A nanobody against an Activator of Hsp90 ATPase homologue 1/2-like C-terminal domain-containing protein

Target sequence: MARNSGTAGNSGAAGYVPSVSEDAVRKATGRGWSEWFVLLDGAGATEWTHAEMARWLKGEQGASAWWSQMVTVEYERARGLRQVHEKADGFAASASKTLPVAVEELHGWWAEAGRRRRWLAAKGITVRKSTAPKSVRMTWSDGSSVNATFFAKGEGKSQVTVDHEKLADAEAVARMKAEWKEALGRLAELVAGGGKGRAARRAAG

Starting nanobody, numbered sequentially along the chain: QVQLVESGGGLVQAGGSLRLSCAASGSISGIYYTGWYRQAPGKQRELVAAIFSNGYIGYADSVKGRFTLSRDNAKNTVYLQMNSLKPEDTAVYYCNVLTLNRYWGQGTQVTVSS

In silico complex, binder last:
């Protein structure tokens, strides 16, 4: 009995033909399509956005900028993954910061509304999905999309990367880049100075 | 029904420039990338330039620095500006929109004489 019953996820398999032959991708990258797809499956890439997948391929797997995009597209097609937005216009802001906390703790600062409110002033945020300790996905008050991903950097250090997508224009990109830089700076201060303000207030209180 | 219509091909001397355009009629959803392929006589069709759904624009090594892809979303049109053309750029150029399906234009001939 065939398990590919014609679902949307299998339409790519039934009609899927790679844009580049198996031999060509192997010559260019050192891996064939099946090898690339096994790596991505093992990494849990079906839960990632296009940007996250391409960044991982470039940063962790050493793919060129061009091939990180091509492998991402071919994987999305092979696994029946839909694009995030059909009219993507490229208006996105990103920011990263490495902080002296374990990745599980950093994720909690993003995922828990009470902790998040201590460093992120924005209102009207909806958490769409939280996958500890890897990601938090939010819808911004204006309907734009925020995807935070977290990476352990060894010895009580971790990095967050923020991809703020579906922004209306270049002015919004510039504004959000500045706001994320400031917000991540506030988060860094909280992490470094944890508890000192509360200790001072206990005696007054 | 989506139709892709290319234009702008022609004959040009080496070192010259051409600008190709690809206009889509109809609405396309689920786009992974829009781009240009080319096929020289006796060779396989190869992807030359693409603009991906996230806005990334990429080029094959053979054309990087000489070709520029751009998009006008209001006109539903992508352009390929080809500068410093070489005889080896001679090919039929095809517009392609990649979704779960593939959409191809009919192609436009580019011939670069030495």
């Amino acid at each position: 009995m065939a398990r590919n019953s014609g679902t949307a996820g299998n339409s790519g398999a039934a009609g899927y033909v790679p844009s580049v032959s198996e031999d060509a991708v192997r010559k260019a990258t050192g891996r064939g399509w099946s090898e690339w797809f096994v790596l991505l499956d093992g990494a849990g890439a079906t839960e990632w956005t296009h940007a996250e997948m391409a960044r991982w391929l470039k940063g962790e797997q050493g793919a060129s900028a061009w091939w990180s995009q091509m492998v991402t597209v071919e994987y999305e097609r092979a696994r029946g993954l839909r694009q995030v937005h059909e009219k993507a216009d490229g208006f996105a802001a990103s920011a990263s910061k490495t902080l002296p906390v374990a990745v599980e703790e950093l994720h909690g600062w993003w995922a828990e509304a009470g902790r998040r409110r201590r460093w992120l002033a924005a209102k009207g945020i909806t958490v769409r999905k939280s996958t500890a300790p890897k990601s938090v996905r939010m819808t911004w008050s204006d309907g734009s999309s925020v995807n935070a991903t977290f990476f352990a950097k060894g010895e009580g250090k971790s990095q967050v990367t923020v991809d703020h997508e579906k922004l209306a224009d270049a002015e919004a990109v510039a504004r959000m880049k500045a706001e994320w830089k400031e917000a991540l700076g506030r988060l860094a201060e909280l992490v470094a100075g944890g508890g000192k303000g509360r200790a001072a207030r206990r005696a007054a209180g | 029904q989506v139709q892709l219509v290319e234009s702008g091909g022609g004959l040009v001397q080496a070192g010259g420039s051409l600008r190709l355009s690809c206009a889509a009629s109809g609405s396309i959803s689920g786009i992974y990338y829009t781009g240009w392929y080319r096929q020289a006589p006796g060779k396989q069709r190869e992807l030359v330039a693409a603009i991906f759904s996230n806005g990334y624009i990429g080029y094959a090594d053979s054309v990087k620095g000489r070709f520029t892809l751009s998009r006008d979303n209001a006109k539903n049109t992508v352009y390929l500006q080809m500068n410093s053309l070489k005889p080896e750029d001679t090919a039929v150029y095809y517009c392609n929109v990649l979704t779960l399906n593939r959409y191809w234009g009919q192609g436009t001939q580019v011939t670069v004489s030495s």

All structures and binding effects here are model predictions, and experiments might show otherwise.

1. Carrying L98W in CDR3, the binder is predicted to bind worse than the starting design, which serves as the first reference. L98 rests against target R77, whereas the tryptophan candidate cannot be placed reliably on the target. The indole may be too bulky for this spot, and the leucine stays.

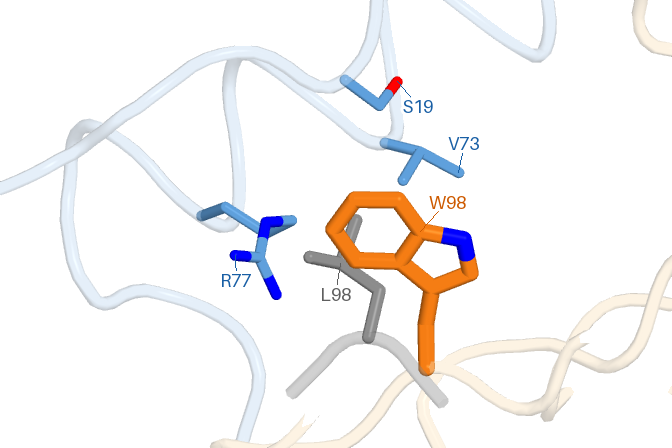
L98W beside target S19, V73 and R77, with the old side chain in gray, the new one in orange and target residues in blue. Only one of the repeated predictions is pictured each time, with dashes for its possible hydrogen bonds; the text counts only contacts that most of the models share.

2. With S53Y in CDR2, affinity for the target will probably increase. The serine only grazes target Q83 and A88, but the tyrosine lies against H50 and E76 and hydrogen-bonds to E76. The backbone of binder T99 and L100 also gains hydrogen bonds to target R77. A long ring tipped with a hydroxyl seems to reach partners that serine cannot. This candidate becomes the reference.

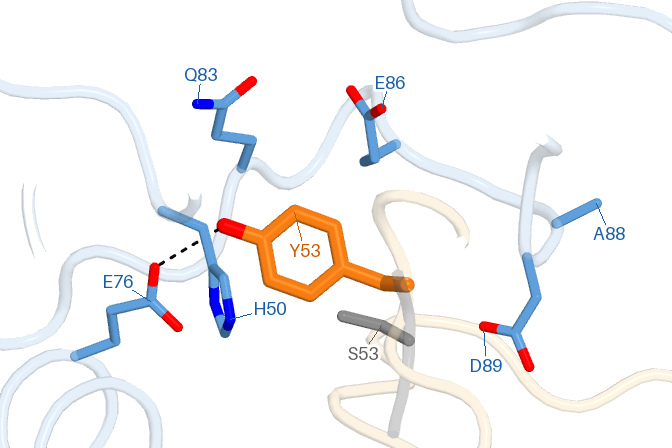
S53Y with target H50, E76, Q83 and A88.

3. Once Y33E is in CDR1, predicted affinity is about unchanged. Y33 covers target M70 and V73, while the glutamate makes only glancing contact with W66 and M70. The binder repositions, bringing its F52 against target W66 and taking its R71 away from target D89. That a charge can stand in beside these nonpolar residues suggests the tyrosine contributes little overall. The replacement is not kept.

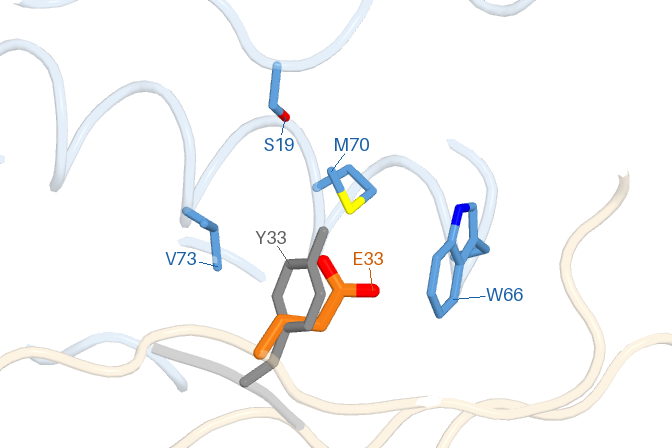
Y33E with target W66, M70 and V73.

4. Carrying G30Y in CDR1, the binder is expected to bind worse than the reference. G30 sits at the fringe of target R82 and E86, and the candidate has no dependable modelled arrangement. A large ring may crowd the target here, or the loop may need glycine's backbone freedom. G30 is retained.

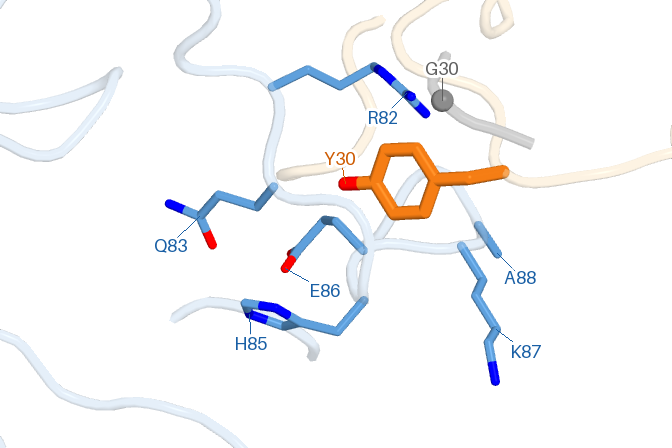
G30Y, laid onto the earlier design's pose, with target R82, E86 and their neighbours.

5. In the event of Y32R in CDR1, affinity will probably decrease. The tyrosine spans target V73, E76, R77 and R82, whereas the arginine keeps V73 and forms a salt bridge with E76. The binder moves, and its F52 and Y56 gain contact with target W66, Y56 also meeting A65. However, binder Y53 loses its hold on E76, and N54 leaves target H50. The salt bridge apparently does not repay the loss of the ring and the disruption of Y53, so Y32 stays.

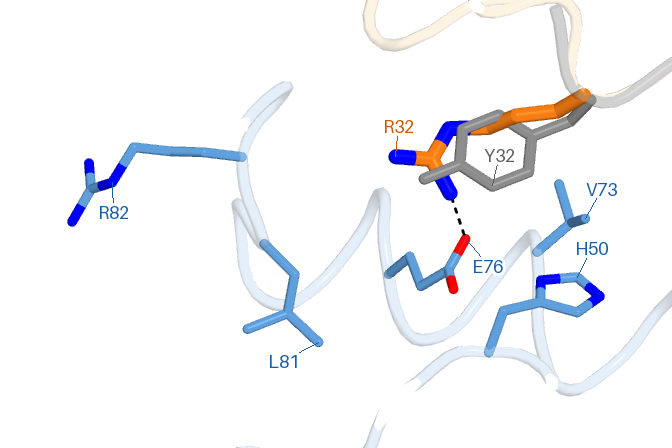
Y32R, with the old binder laid onto the new pose, near target V73, E76 and R82.

6. Once Y33I is in CDR1, predicted affinity is much higher. Isoleucine touches the same target residues as tyrosine, M70 and V73, but the binder settles differently. Its F52 reaches target W66, and its Y53 and N54 hydrogen-bond to target H50, although its R71 parts from D89. Y33E also brought F52 to W66, so that contact alone is unlikely to explain the gain. A compact hydrophobic side chain plausibly lets CDR2 seat better while keeping M70 and V73 covered. This candidate is the new reference.

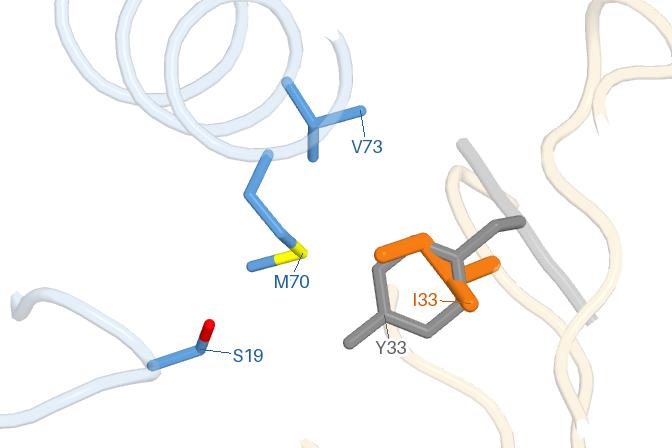
Y33I with target M70 and V73.

7. Carrying Y53S, which restores the original CDR2 serine, the binder is predicted to bind worse than the reference. Y53 hydrogen-bonds to target H50 and E76 and lies against both, as well as R82 and D89. Serine offers only a hydrogen bond to R82, and the backbone of binder I31 loses its own bond to that residue. The tyrosine thus appears to remain useful alongside I33, and it is kept.

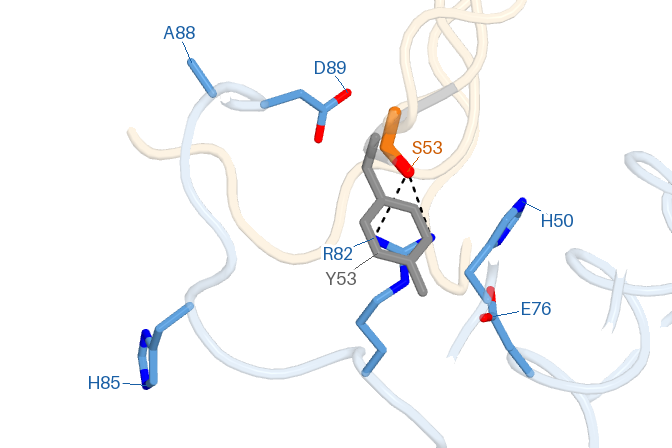
Y53S with target H50, E76, R82 and D89.

8. With F52R in CDR2, affinity will probably fall sharply. F52 nestles among target W66, Q69, M70 and V73, a largely nonpolar helical surface, and the arginine candidate yields no trustworthy complex. Burying a charge there would likely be costly. The reference stands.

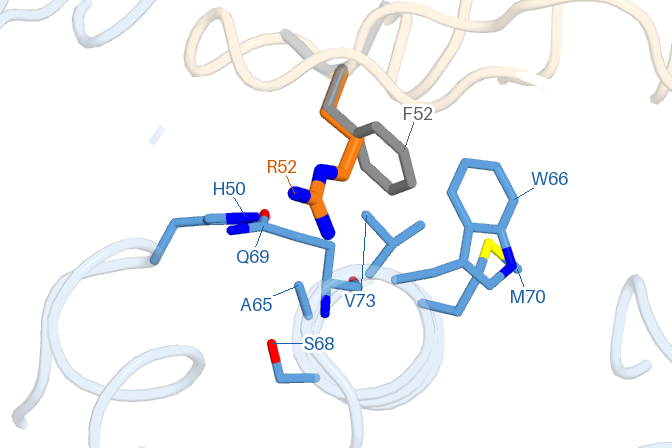
F52R, laid onto the earlier design's pose, with target W66, Q69, M70 and V73.

9. Once T34M is in CDR1, predicted affinity is higher. Neither side chain makes lasting contact with the target, so contacts do not explain the result. The binder's placement does change, and methionine may act indirectly by altering the packing beneath the loop. This candidate becomes the reference.

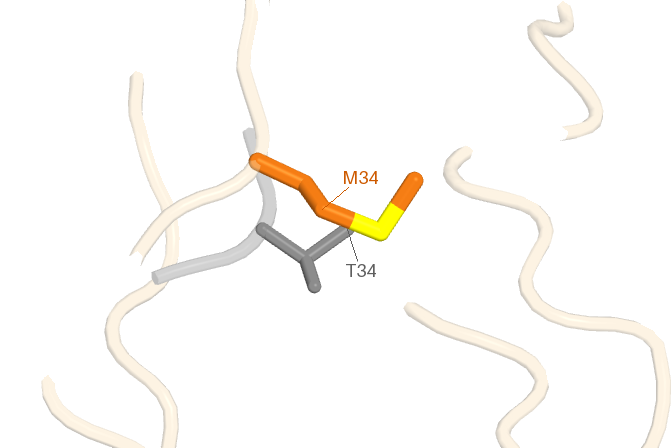
T34M, with no target residue close enough to be drawn.

10. Carrying I31W in CDR1, the binder is expected to bind much like the reference. Both residues hydrogen-bond to target R82 through the backbone, which may be why the side chain matters little. The binder adjusts and its Y53 picks up target H85, with no evident benefit. I31 stays.

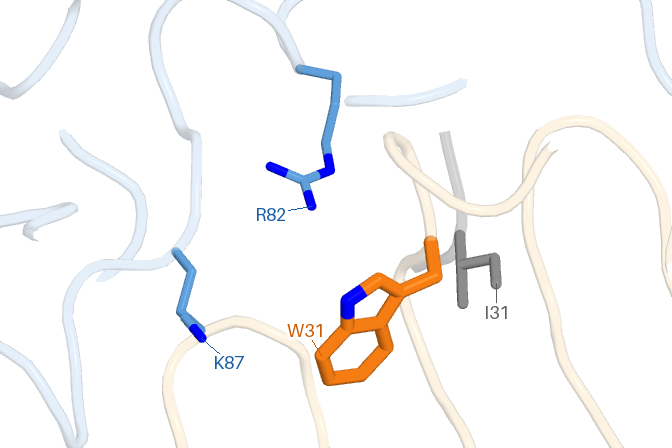
I31W with target R82 and K87.

11. In the event of I33L in CDR1, affinity will probably decrease. Both isomers lie against target M70, though the binder sits differently, and the contacts offer no clear cause. Isoleucine branches closer to the backbone, a shape that may fit this position better. It is retained.

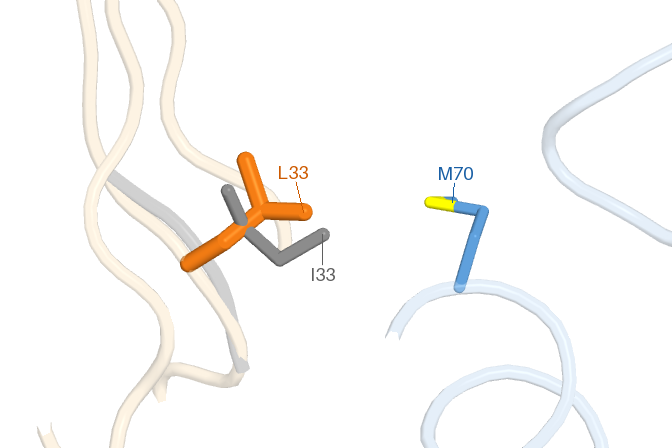
I33L, with the old binder laid onto the new pose, beside target M70.

12. Once F52V is in CDR2, predicted affinity is far lower. Where phenylalanine presses against target W66, Q69, M70 and V73, valine merely brushes H50, W66, Q69 and V73. The binder is displaced, and its N54 loses a hydrogen bond to Q69. Valine is nonpolar but probably too short to fill the space, and the replacement is dropped.

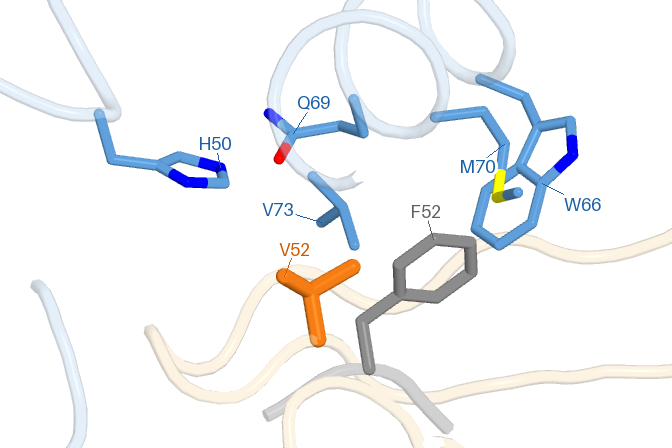
F52V with target H50, W66, Q69, M70 and V73.

13. Carrying F52Y in CDR2, the binder is predicted to bind far worse than the reference. The ring's contacts with target W66, Q69, M70 and V73 give way to a complex too uncertain to interpret. Tyrosine adds only a hydroxyl, which suggests that the site lacks room or a partner for a polar tip. F52 stays.

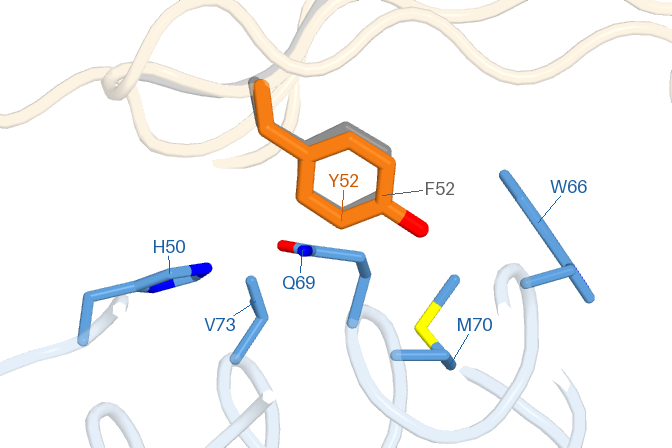
F52Y with target H50, W66, Q69, M70 and V73.

14. With G58T in CDR2, affinity will probably drop steeply. G58 only skims target W66, and no reliable placement emerges for the threonine candidate. The absence of a side chain may be what leaves room for the target's indole. The glycine is kept.

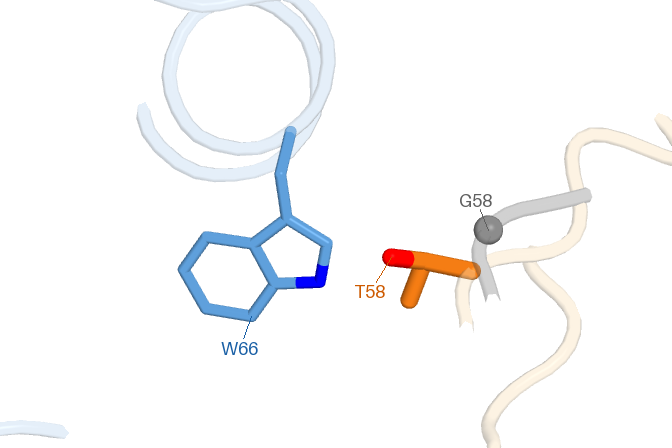
G58T beside target W66.

15. Once F52L is in CDR2, predicted affinity is much lower. Leucine still meets target W66, Q69, M70 and V73, but the binder rearranges around it. Binder L47 trades target W66 for V20, Y37 hydrogen-bonds to the backbone of target S19, and Y53 reaches V73. Meanwhile, binder N54 no longer lies against target H50, and L100 loses its backbone bond to R77. Taken with the other replacements here, this suggests a need for a flat, wholly nonpolar ring. The reference is unchanged.

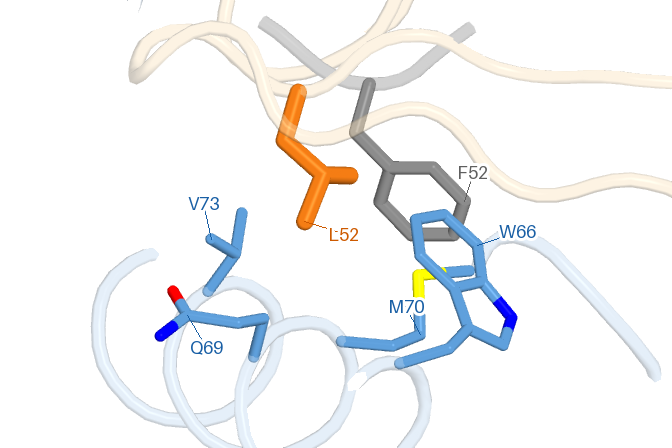
F52L with target W66, Q69, M70 and V73.

16. Carrying Y32W in CDR1, the binder is expected to bind about as well as the reference. Tryptophan keeps the tyrosine's contacts with target V73, R77 and R82 and adds E76, but the binder moves and its T99 loses a backbone hydrogen bond to R77. Gain and loss may offset each other, and either aromatic ring seems to serve. Y32 is retained.

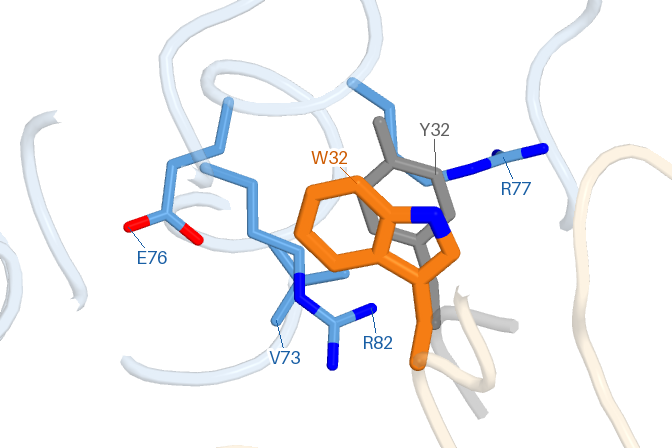
Y32W with target V73, E76, R77 and R82.

The best design overall is candidate 9, which carries Y33I, T34M and S53Y. It is predicted to bind far better than the starting nanobody, and its interface is modelled with confidence.

Final sequence: QVQLVESGGGLVQAGGSLRLSCAASGSISGIYIMGWYRQAPGKQRELVAAIFYNGYIGYADSVKGRFTLSRDNAKNTVYLQMNSLKPEDTAVYYCNVLTLNRYWGQGTQVTVSS

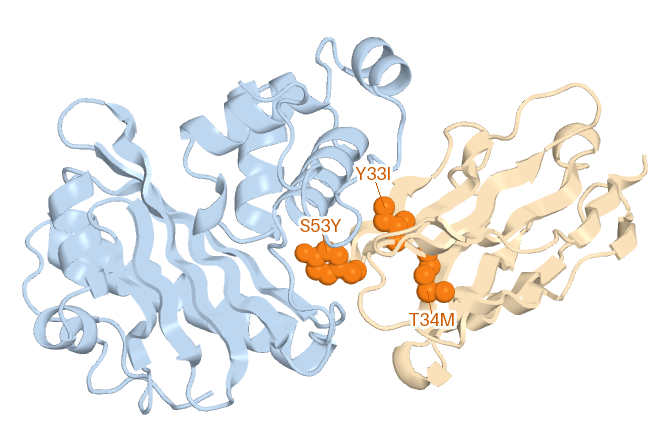
The whole final complex, with the target in pale blue, the binder in pale orange and the side chains that differ from the start as orange spheres.

The predictions favor a binder that fits closely over the helical surface formed by target W66, Q69, M70 and V73. Phenylalanine is strongly preferred at binder position 52, with L47, A50 and Y56 helping to surround W66 and glycine at 58 apparently leaving it room. Position 33 does best with isoleucine against M70, ahead of leucine, tyrosine and glutamate. Methionine is favored over threonine at 34, although it makes no steady contact with the target.

Around this core, the models favor tyrosine at binder position 53, hydrogen-bonding to target H50 and E76, with N54 bonding to H50 and Q69. Position 32 suits an aromatic ring, tyrosine or tryptophan, across target V73, R77 and R82. In CDR3, L98 lies against target S19 and R77, the backbone of T99 and L100 bonds to R77, and R102 bonds to S19. Position 31 engages target R82 through its backbone and tolerates a larger side chain. The predictions argue against charged, hydroxyl-bearing or aliphatic substitutes for F52, arginine at 32, serine at 53, and added bulk at G30, G58 or L98.